Side-chain substitutions in a minibinder against a bacterial Mth938-like protein

The target is a bacterial Mth938-like domain-containing protein: MIESYRFGQIIIDGKVYTSDVIIYPDGKVNDKWWRKEGHLLLPEDIEEVVKSKPEVLVVGTGYSGLMEVPSSTKEWVEAKNIKLLVRPTQKACNFYNELKKSGKKAGACLHLTC

The starting design is a minibinder of 76 residues: QMDEKKAQDLFMRIMIKMADEIMEEVGEENKKEFRKEFKKRYGSIEKKFIKEAMKQGLASEREARLFFREMMRRNM

Folding the sequences together gives this model.
């Protein structure tokens, strides 16, 4: 469960992170995640979490929502029968927690700064 | 390089502090004004990072400038 988010910082299951993160469906956190193109989310940036076959993948686009998710990335994810939810990161955190509470198999890719 | 983690930690501390200062000035809910104010301060943040990275022996001026710009590219 995501306990809190603010610009540049997220608390997940009592642990503090100050880097962009992927949360896998089993709750494991990758805190060494970054994108090839810093402002874009490409299929190569999320291949591992997509391979975990979540029902829903939640993408947090930053505190200011500046990370872009191209339509080709959305189509690539949805072609694998994964629902993609793209929101500014605070809203993404809220949706992720709701999905986990409801028992959905959910992953998250969360950009913490702009 | 071996000190990249320390440099990244320094970068994030400076960025978080600046973000907190702006939120106090414009309000947490005012994200449009937050982004506007954040952009105005990029140059001063870069200078502060370079000065502190050099003080801590993490990097030369040139190394610190290149690292800062790469971190901004990744975080923007």
């Amino acid at each position: 469960m995501i306990e809190s988010y603010r610009f540049g910082q997220i608390i997940i299951d009592g642990k503090v992170y100050t880097s962009d993160v992927i949360i896998y469906p089993d709750g494991k956190v990758n805190d060494k995640w970054w994108r090839k193109e810093g402002h874009l989310l490409l299929p190569e940036d999320i291949e591992e979490v997509v391979k975990s076959k979540p029902e829903v993948l939640v993408v947090g686009t930053g505190y200011s929502g500046l990370m872009e998710v191209p339509s080709s990335t959305k189509e690539w994810v949805e072609a694998k029968n994964i629902k993609l939810l793209v929101r500014p990161t605070q809203k993404a955190c809220n949706f992720y927690n709701e999905l986990k509470k409801s028992g959905k198999k959910a992953g998250a890719c969360l950009h913490l700064t702009c | 390089q071996m000190d990249e983690k320390k440099a990244q930690d320094l970068f994030m501390r400076i960025m978080i502090k600046m973000a907190d200062e702006i939120m106090e000035e414009v309000g947490e809910e005012n994200k449009k004004e937050f982004r506007k104010e954040f952009k105005k301060r990029y140059g001063s943040i870069e200078k502060k990072f370079i000065k502190e990275a050099m003080k801590q022996g993490l990097a030369s001026e040139r190394e610190a400038r290149l690292f800062f710009r790469e971190m901004m590219r990744r975080n923007m």

All structures and changes in binding described here come from computational prediction, and none from laboratory measurement.

The first round puts asparagine in place of binder Glu28, whose backbone hydrogen-bonds to target Tyr63, and glutamate in place of binder Arg35, which rests on target Leu66. Predicted affinity holds level, and the starting design remains the running best. Asn28 keeps the backbone bond, while Glu35 retains Leu66, hydrogen-bonds to target Ser64 and meets Cys114, without evident benefit.

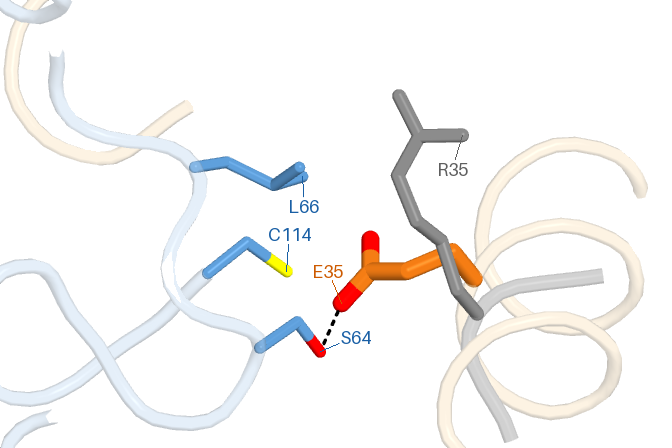
Glutamate in place of binder Arg35 near Ser64, Leu66 and Cys114, with the old side chain gray, the new one orange and target residues blue. In every panel, a dashed line is a polar contact in that particular model; only those that persist from model to model count as bonds in the text.

Round two substitutes valine for Ile16, alanine for Asp20 and tyrosine for Phe34. On the target, Ile16 touches Gly8, Asp20 forms a salt bridge with Arg6, and Phe34 lies against Phe7 and Tyr63. Predicted affinity falls sharply, and the binder cannot be placed reliably. Losing the charge pair or burying a hydroxyl could be responsible.

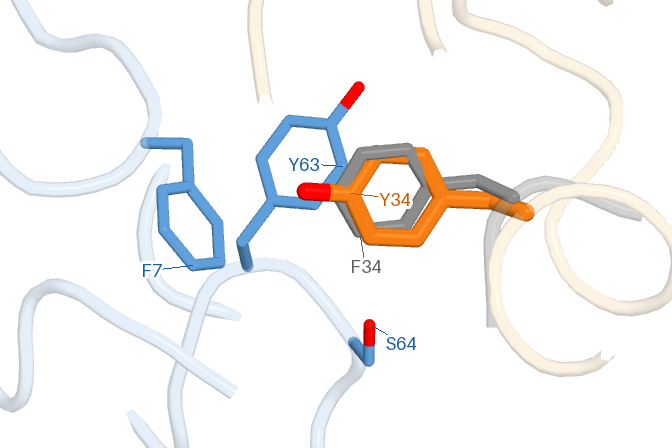
Tyrosine in place of Phe34, with target Phe7, Tyr63 and Ser64.

Round three tries glutamate in place of Ile16, beside target Gly8, and alanine in place of Glu28, bonded to target Tyr63. Predicted affinity is essentially unchanged. The binder shifts, and Glu16 meets target Phe7 and Tyr63 while taking over the Arg6 salt bridge from binder Asp20, so gains may offset losses.

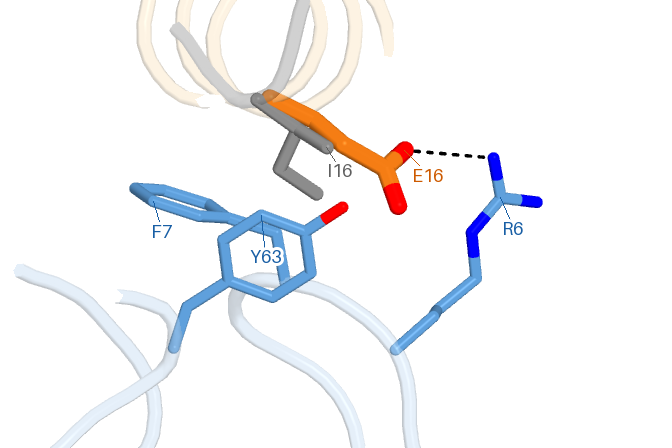
Glutamate in place of Ile16 in the shifted pose, with target Arg6, Phe7 and Tyr63.

In round four, tryptophan replaces Phe38, a second-helix residue touching target Phe7. Predicted affinity falls steeply. Trp38 keeps that contact and adds target Cys114, so the contacts do not explain the loss; the larger ring may fit poorly.

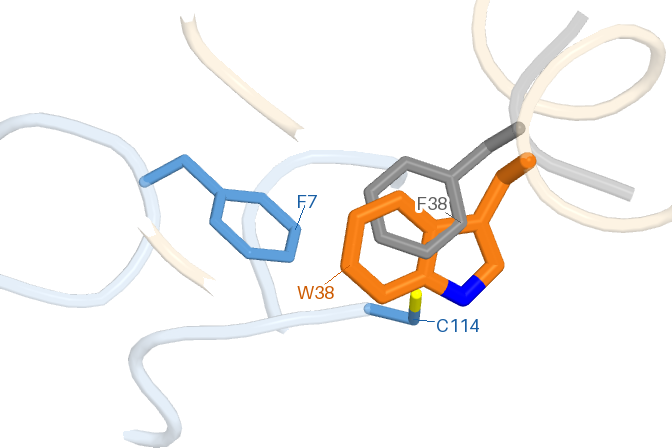
Tryptophan in place of Phe38, with target Phe7 and Cys114.

Round five puts valine in place of binder Arg35, on target Leu66, and aspartate in place of Arg73, which grazes the target's Lys36 to His39 stretch. Predicted affinity stays much the same. Val35 still meets Leu66 and Asp73 brushes Gly38, suggesting that neither positive charge is essential.

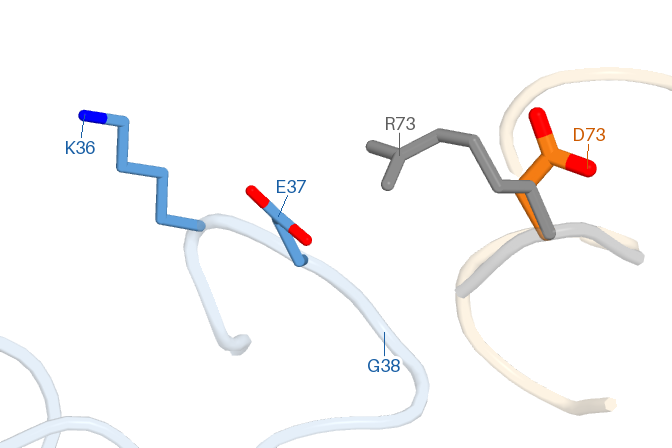
Aspartate in place of Arg73, with target Lys36, Glu37 and Gly38.

Round six alters the first helix, with tyrosine in place of Met15, which skims target Phe7, and methionine in place of Ile16, on target Gly8. Predicted affinity falls. Tyr15 engages target Phe7 and Thr113, and Met16 covers Gly8 and Gln9, but binder Arg74 and Asn75 lose backbone hydrogen bonds to target Arg35 and His111. Added bulk on one helix may unseat another.

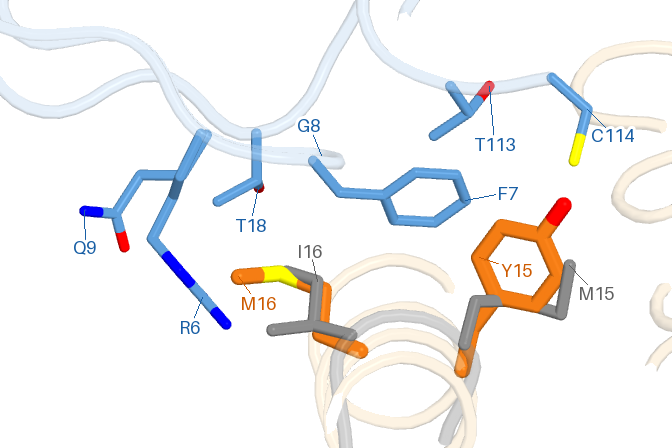
Tyrosine in place of Met15 and methionine in place of Ile16, with target Phe7, Gly8, Gln9 and Thr113.

Round seven substitutes histidine for Met12, tryptophan for Glu28 and threonine for Asn75. On the target, Met12 touches Gly8, Glu28 bonds to Tyr63, and Asn75 hydrogen-bonds to His111 and Thr113. A large fall in predicted affinity follows. With no dependable model of the complex, the cause remains unassigned.

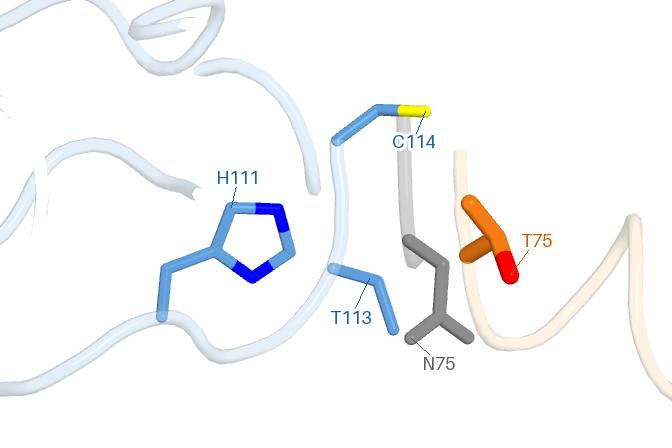
Threonine in place of Asn75, with target His111, Thr113 and Cys114.

Round eight puts histidine in place of Arg74, a third-helix residue that lies on target Trp34 and bonds through its backbone to target Arg35. Predicted affinity rises, making this the running best. His74 contacts target Trp34 and Gly38 and hydrogen-bonds to the Arg35 backbone, while binder Met71 reaches Trp34 and Met76 reaches target Phe7. A compact polar ring probably suits this loop better than a long, flexible side chain.

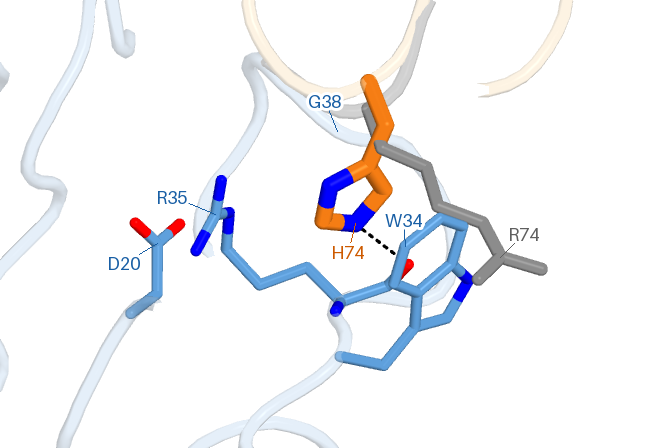
Histidine in place of Arg74, with target Asp20, Trp34, Arg35 and Gly38.

Round nine tests histidine alone in place of Met12, which now nestles against target Gly8, Thr18 and Thr113. Predicted affinity falls markedly. His12 touches Thr18 and Ser19 instead, and binder Met76 leaves target Phe7. The rigid ring apparently cannot follow methionine's path across this surface.

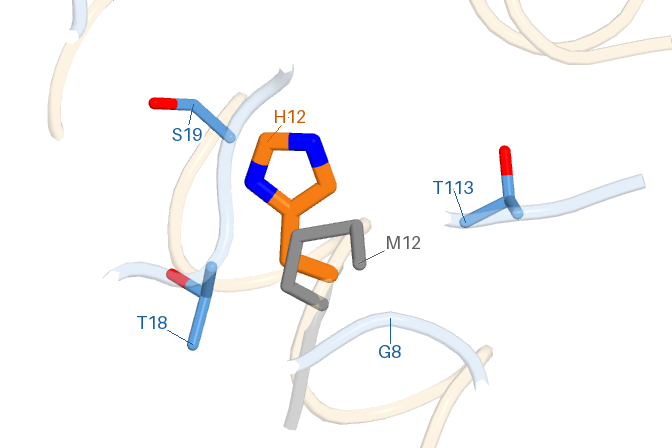
Histidine in place of Met12, with target Gly8, Thr18, Ser19 and Thr113.

Round ten combines tryptophan in place of Met15, at the edge of target Phe7, with serine in place of His74, against target Trp34, Arg35 and Gly38. Predicted affinity falls far, and no trustworthy pose emerges. Crowding at position 15, loss of the histidine ring, or both could contribute.

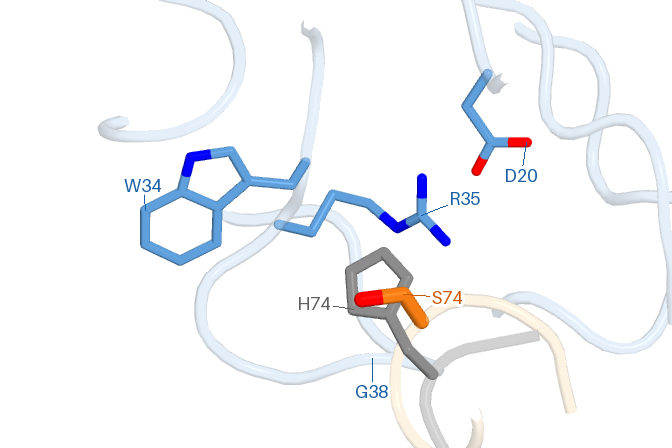
Serine in place of His74, with target Asp20, Trp34, Arg35 and Gly38.

Round eleven puts isoleucine in place of Met23 and phenylalanine in place of Lys31. Both original residues touch target Tyr63, and the lysine also hydrogen-bonds to its backbone. Predicted affinity rises, and both substitutions are carried forward. Each keeps Tyr63, Phe31 adds target Ser64, and binder Phe34 reaches target Cys114. Better hydrophobic enclosure of the tyrosine by the pair plausibly outweighs the lost bond.

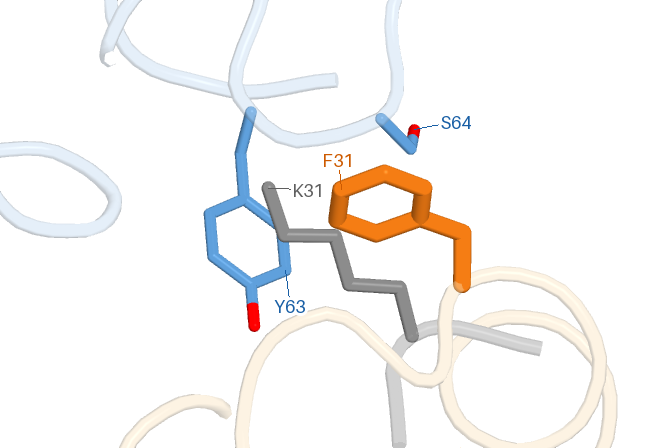
Phenylalanine in place of Lys31, with target Tyr63 and Ser64.

In round twelve, tyrosines replace Ala19, which faces target Phe7, and the terminal Met76, which touches target Phe7 and Cys114. Predicted affinity falls heavily, leaving the binding geometry uncertain. There may be too little room around Phe7 for extra rings, though neither substitution is tested alone.

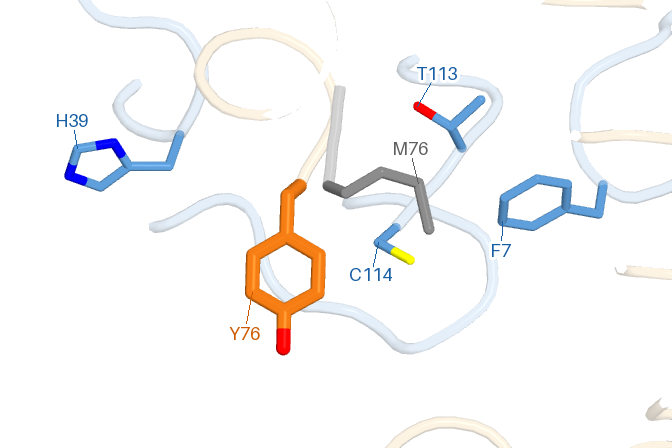
Tyrosine in place of Met76, with target Phe7, His39, Thr113 and Cys114.

Round thirteen substitutes lysine for Ile16, tyrosine for Arg35 and serine for Arg73 in the binder. On the target, the isoleucine touches Gly8 and Thr18, position 35 meets Leu66, and the backbone of position 73 bonds to His39. Predicted affinity falls. Lys16 hydrogen-bonds to target Gln9 but approaches the positive Arg6, Tyr35 keeps Leu66, and Ser73 loses the His39 bond. Repulsion and the missing bond are both plausible costs.

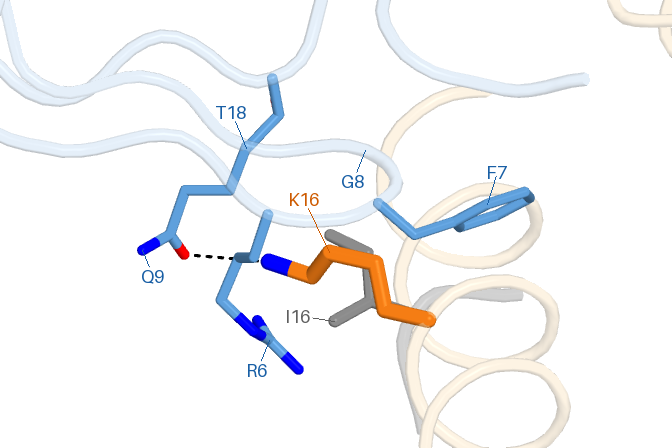
Lysine in place of Ile16, with target Arg6, Gly8, Gln9 and Thr18.

Round fourteen isolates serine in place of His74, whose ring meets target Trp34, Arg35 and Gly38. The fall in predicted affinity is large. Ser74 makes only glancing contacts, and binder Met71 also loses Trp34. Serine seems too small to support this part of the interface.

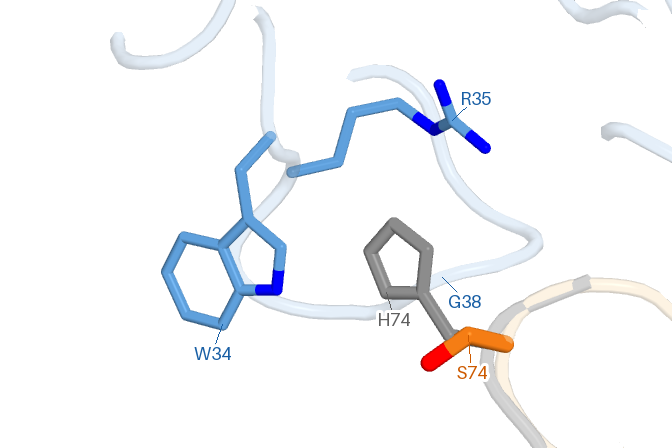
Serine in place of His74, with target Trp34, Arg35 and Gly38.

Round fifteen substitutes histidine for Gln8 and isoleucine for Leu58, neither in steady contact with the target, and arginine for Glu70, which grazes target Trp34. Predicted affinity rises, and all three enter the running best. His8 meets target Ser19 and Arg70 lies on Trp34, while Ile58 stays outside the interface. The gain may reflect broader coverage or a cation's attraction to the indole ring, but no single substitution can be credited.

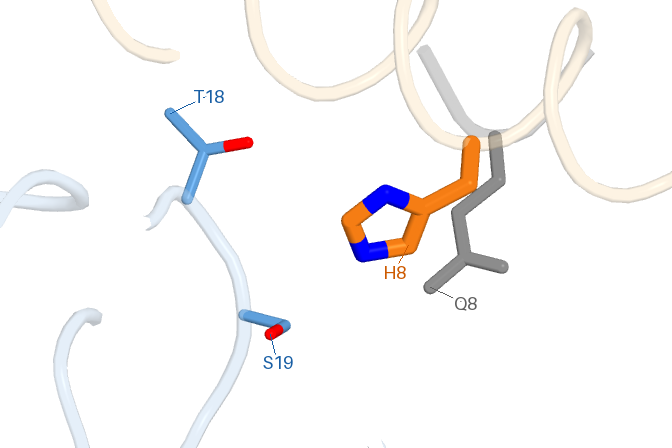
Histidine in place of Gln8, with target Thr18 and Ser19.

Round sixteen tries threonine in place of Asn75, which hydrogen-bonds to target His39, Thr113 and Cys114. Predicted affinity scarcely moves, so asparagine stays. Thr75 still rests on Thr113 and keeps the backbone bond with Cys114, suggesting that the other bonds are dispensable.

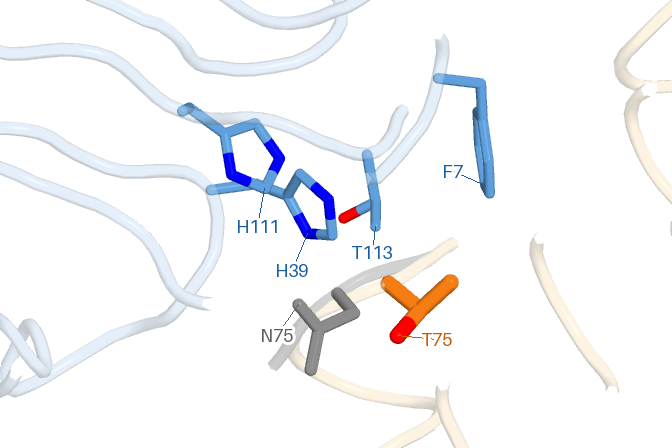
Threonine in place of Asn75, with target Phe7, His39, His111 and Thr113.

Round seventeen substitutes serine for binder His8, glutamate for Asp20 and phenylalanine for Arg35. Their target partners are, respectively, Ser19, Arg6, and Ser64 with Leu66. Predicted affinity falls. Glu20 preserves the salt bridge, but Ser8 loses contact and Phe35 keeps only Leu66, so thinner packing may be the cause.

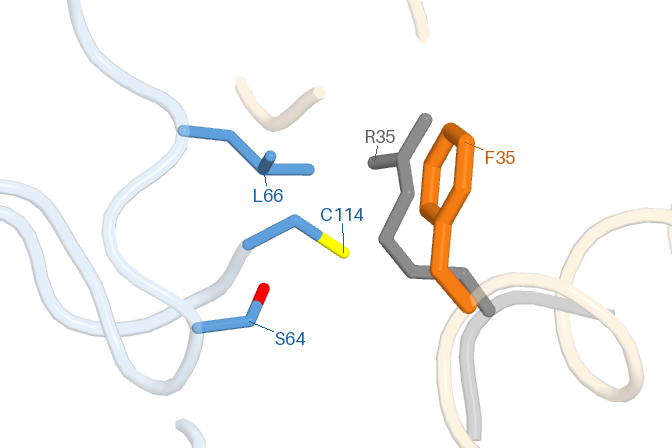
Phenylalanine in place of binder Arg35, with target Ser64, Leu66 and Cys114.

With proline in place of Glu28, now only brushing target Tyr63, round eighteen leaves predicted affinity about level and the running best unchanged. Pro28 is equally peripheral, which probably explains the tolerance of this loop position.

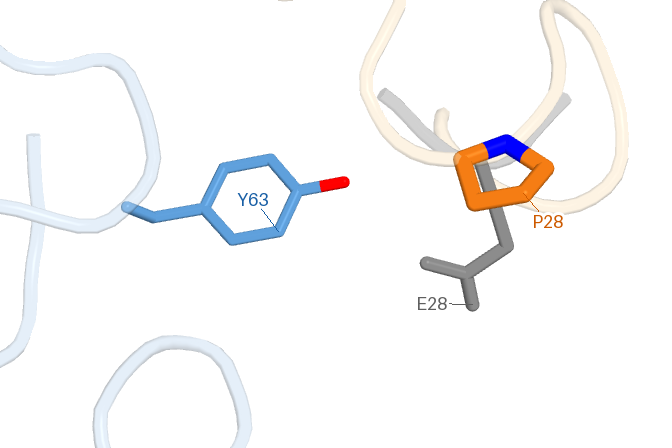
Proline in place of Glu28, with target Tyr63.

Round nineteen again substitutes serine for His8, on target Ser19, and phenylalanine for binder Arg35, on target Ser64 and Leu66, adding leucine in place of Met12, on target Gly8, Thr18 and Thr113. Predicted affinity falls sharply. Ser8 disengages, Phe35 retains only Leu66, and Leu12 only Thr18. The deeper fall than in round seventeen hints that leucine's shorter reach matters, although the variants also differ at position 20.

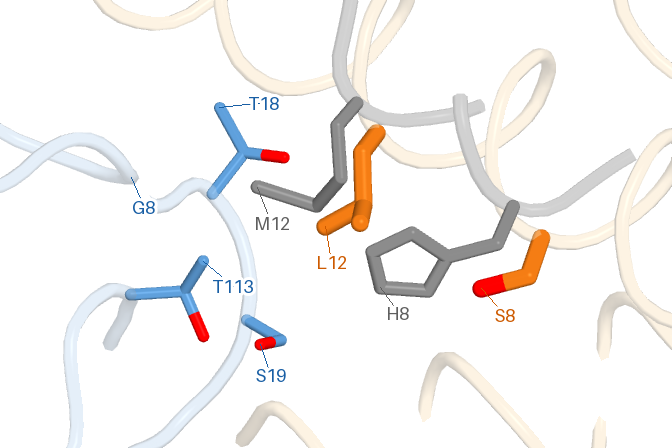
Leucine in place of Met12 and serine in place of His8, with target Gly8, Thr18, Ser19 and Thr113.

The best design overall comes from round fifteen and has a far higher predicted affinity than the start, with a confidently modelled interface. It carries His8, Ile23, Phe31, Ile58, Arg70 and His74: QMDEKKAHDLFMRIMIKMADEIIEEVGEENFKEFRKEFKKRYGSIEKKFIKEAMKQGIASEREARLFFRRMMRHNM

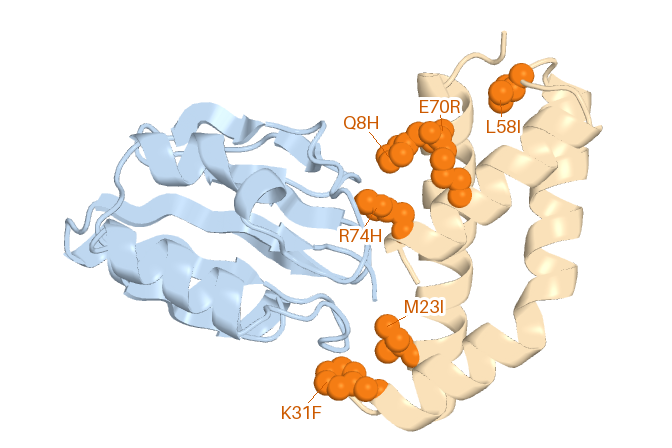
The final complex, with the target pale blue, the binder pale orange and the substituted side chains as orange spheres.

Against this target, the predictions favor a binder that surrounds exposed aromatic residues with closely fitted side chains: Ile23, Phe31 and Phe34 around target Tyr63, small Ala19 and flexible Met76 beside target Phe7, and Arg70, Met71 and His74 on target Trp34. Single substitutions give the clearest support to a compact polar ring at binder position 74, a long, flexible methionine at 12, and phenylalanine over tryptophan at 38. Combined substitutions suggest, less firmly, an acidic partner for target Arg6 and histidine against target Ser19. Binder positions 28, 35 and 75 tolerate some change. The predictions disfavor serine at 74 and histidine at 12 and, more tentatively, leucine at 12, positive charge near target Arg6 and additional bulky rings around target Phe7.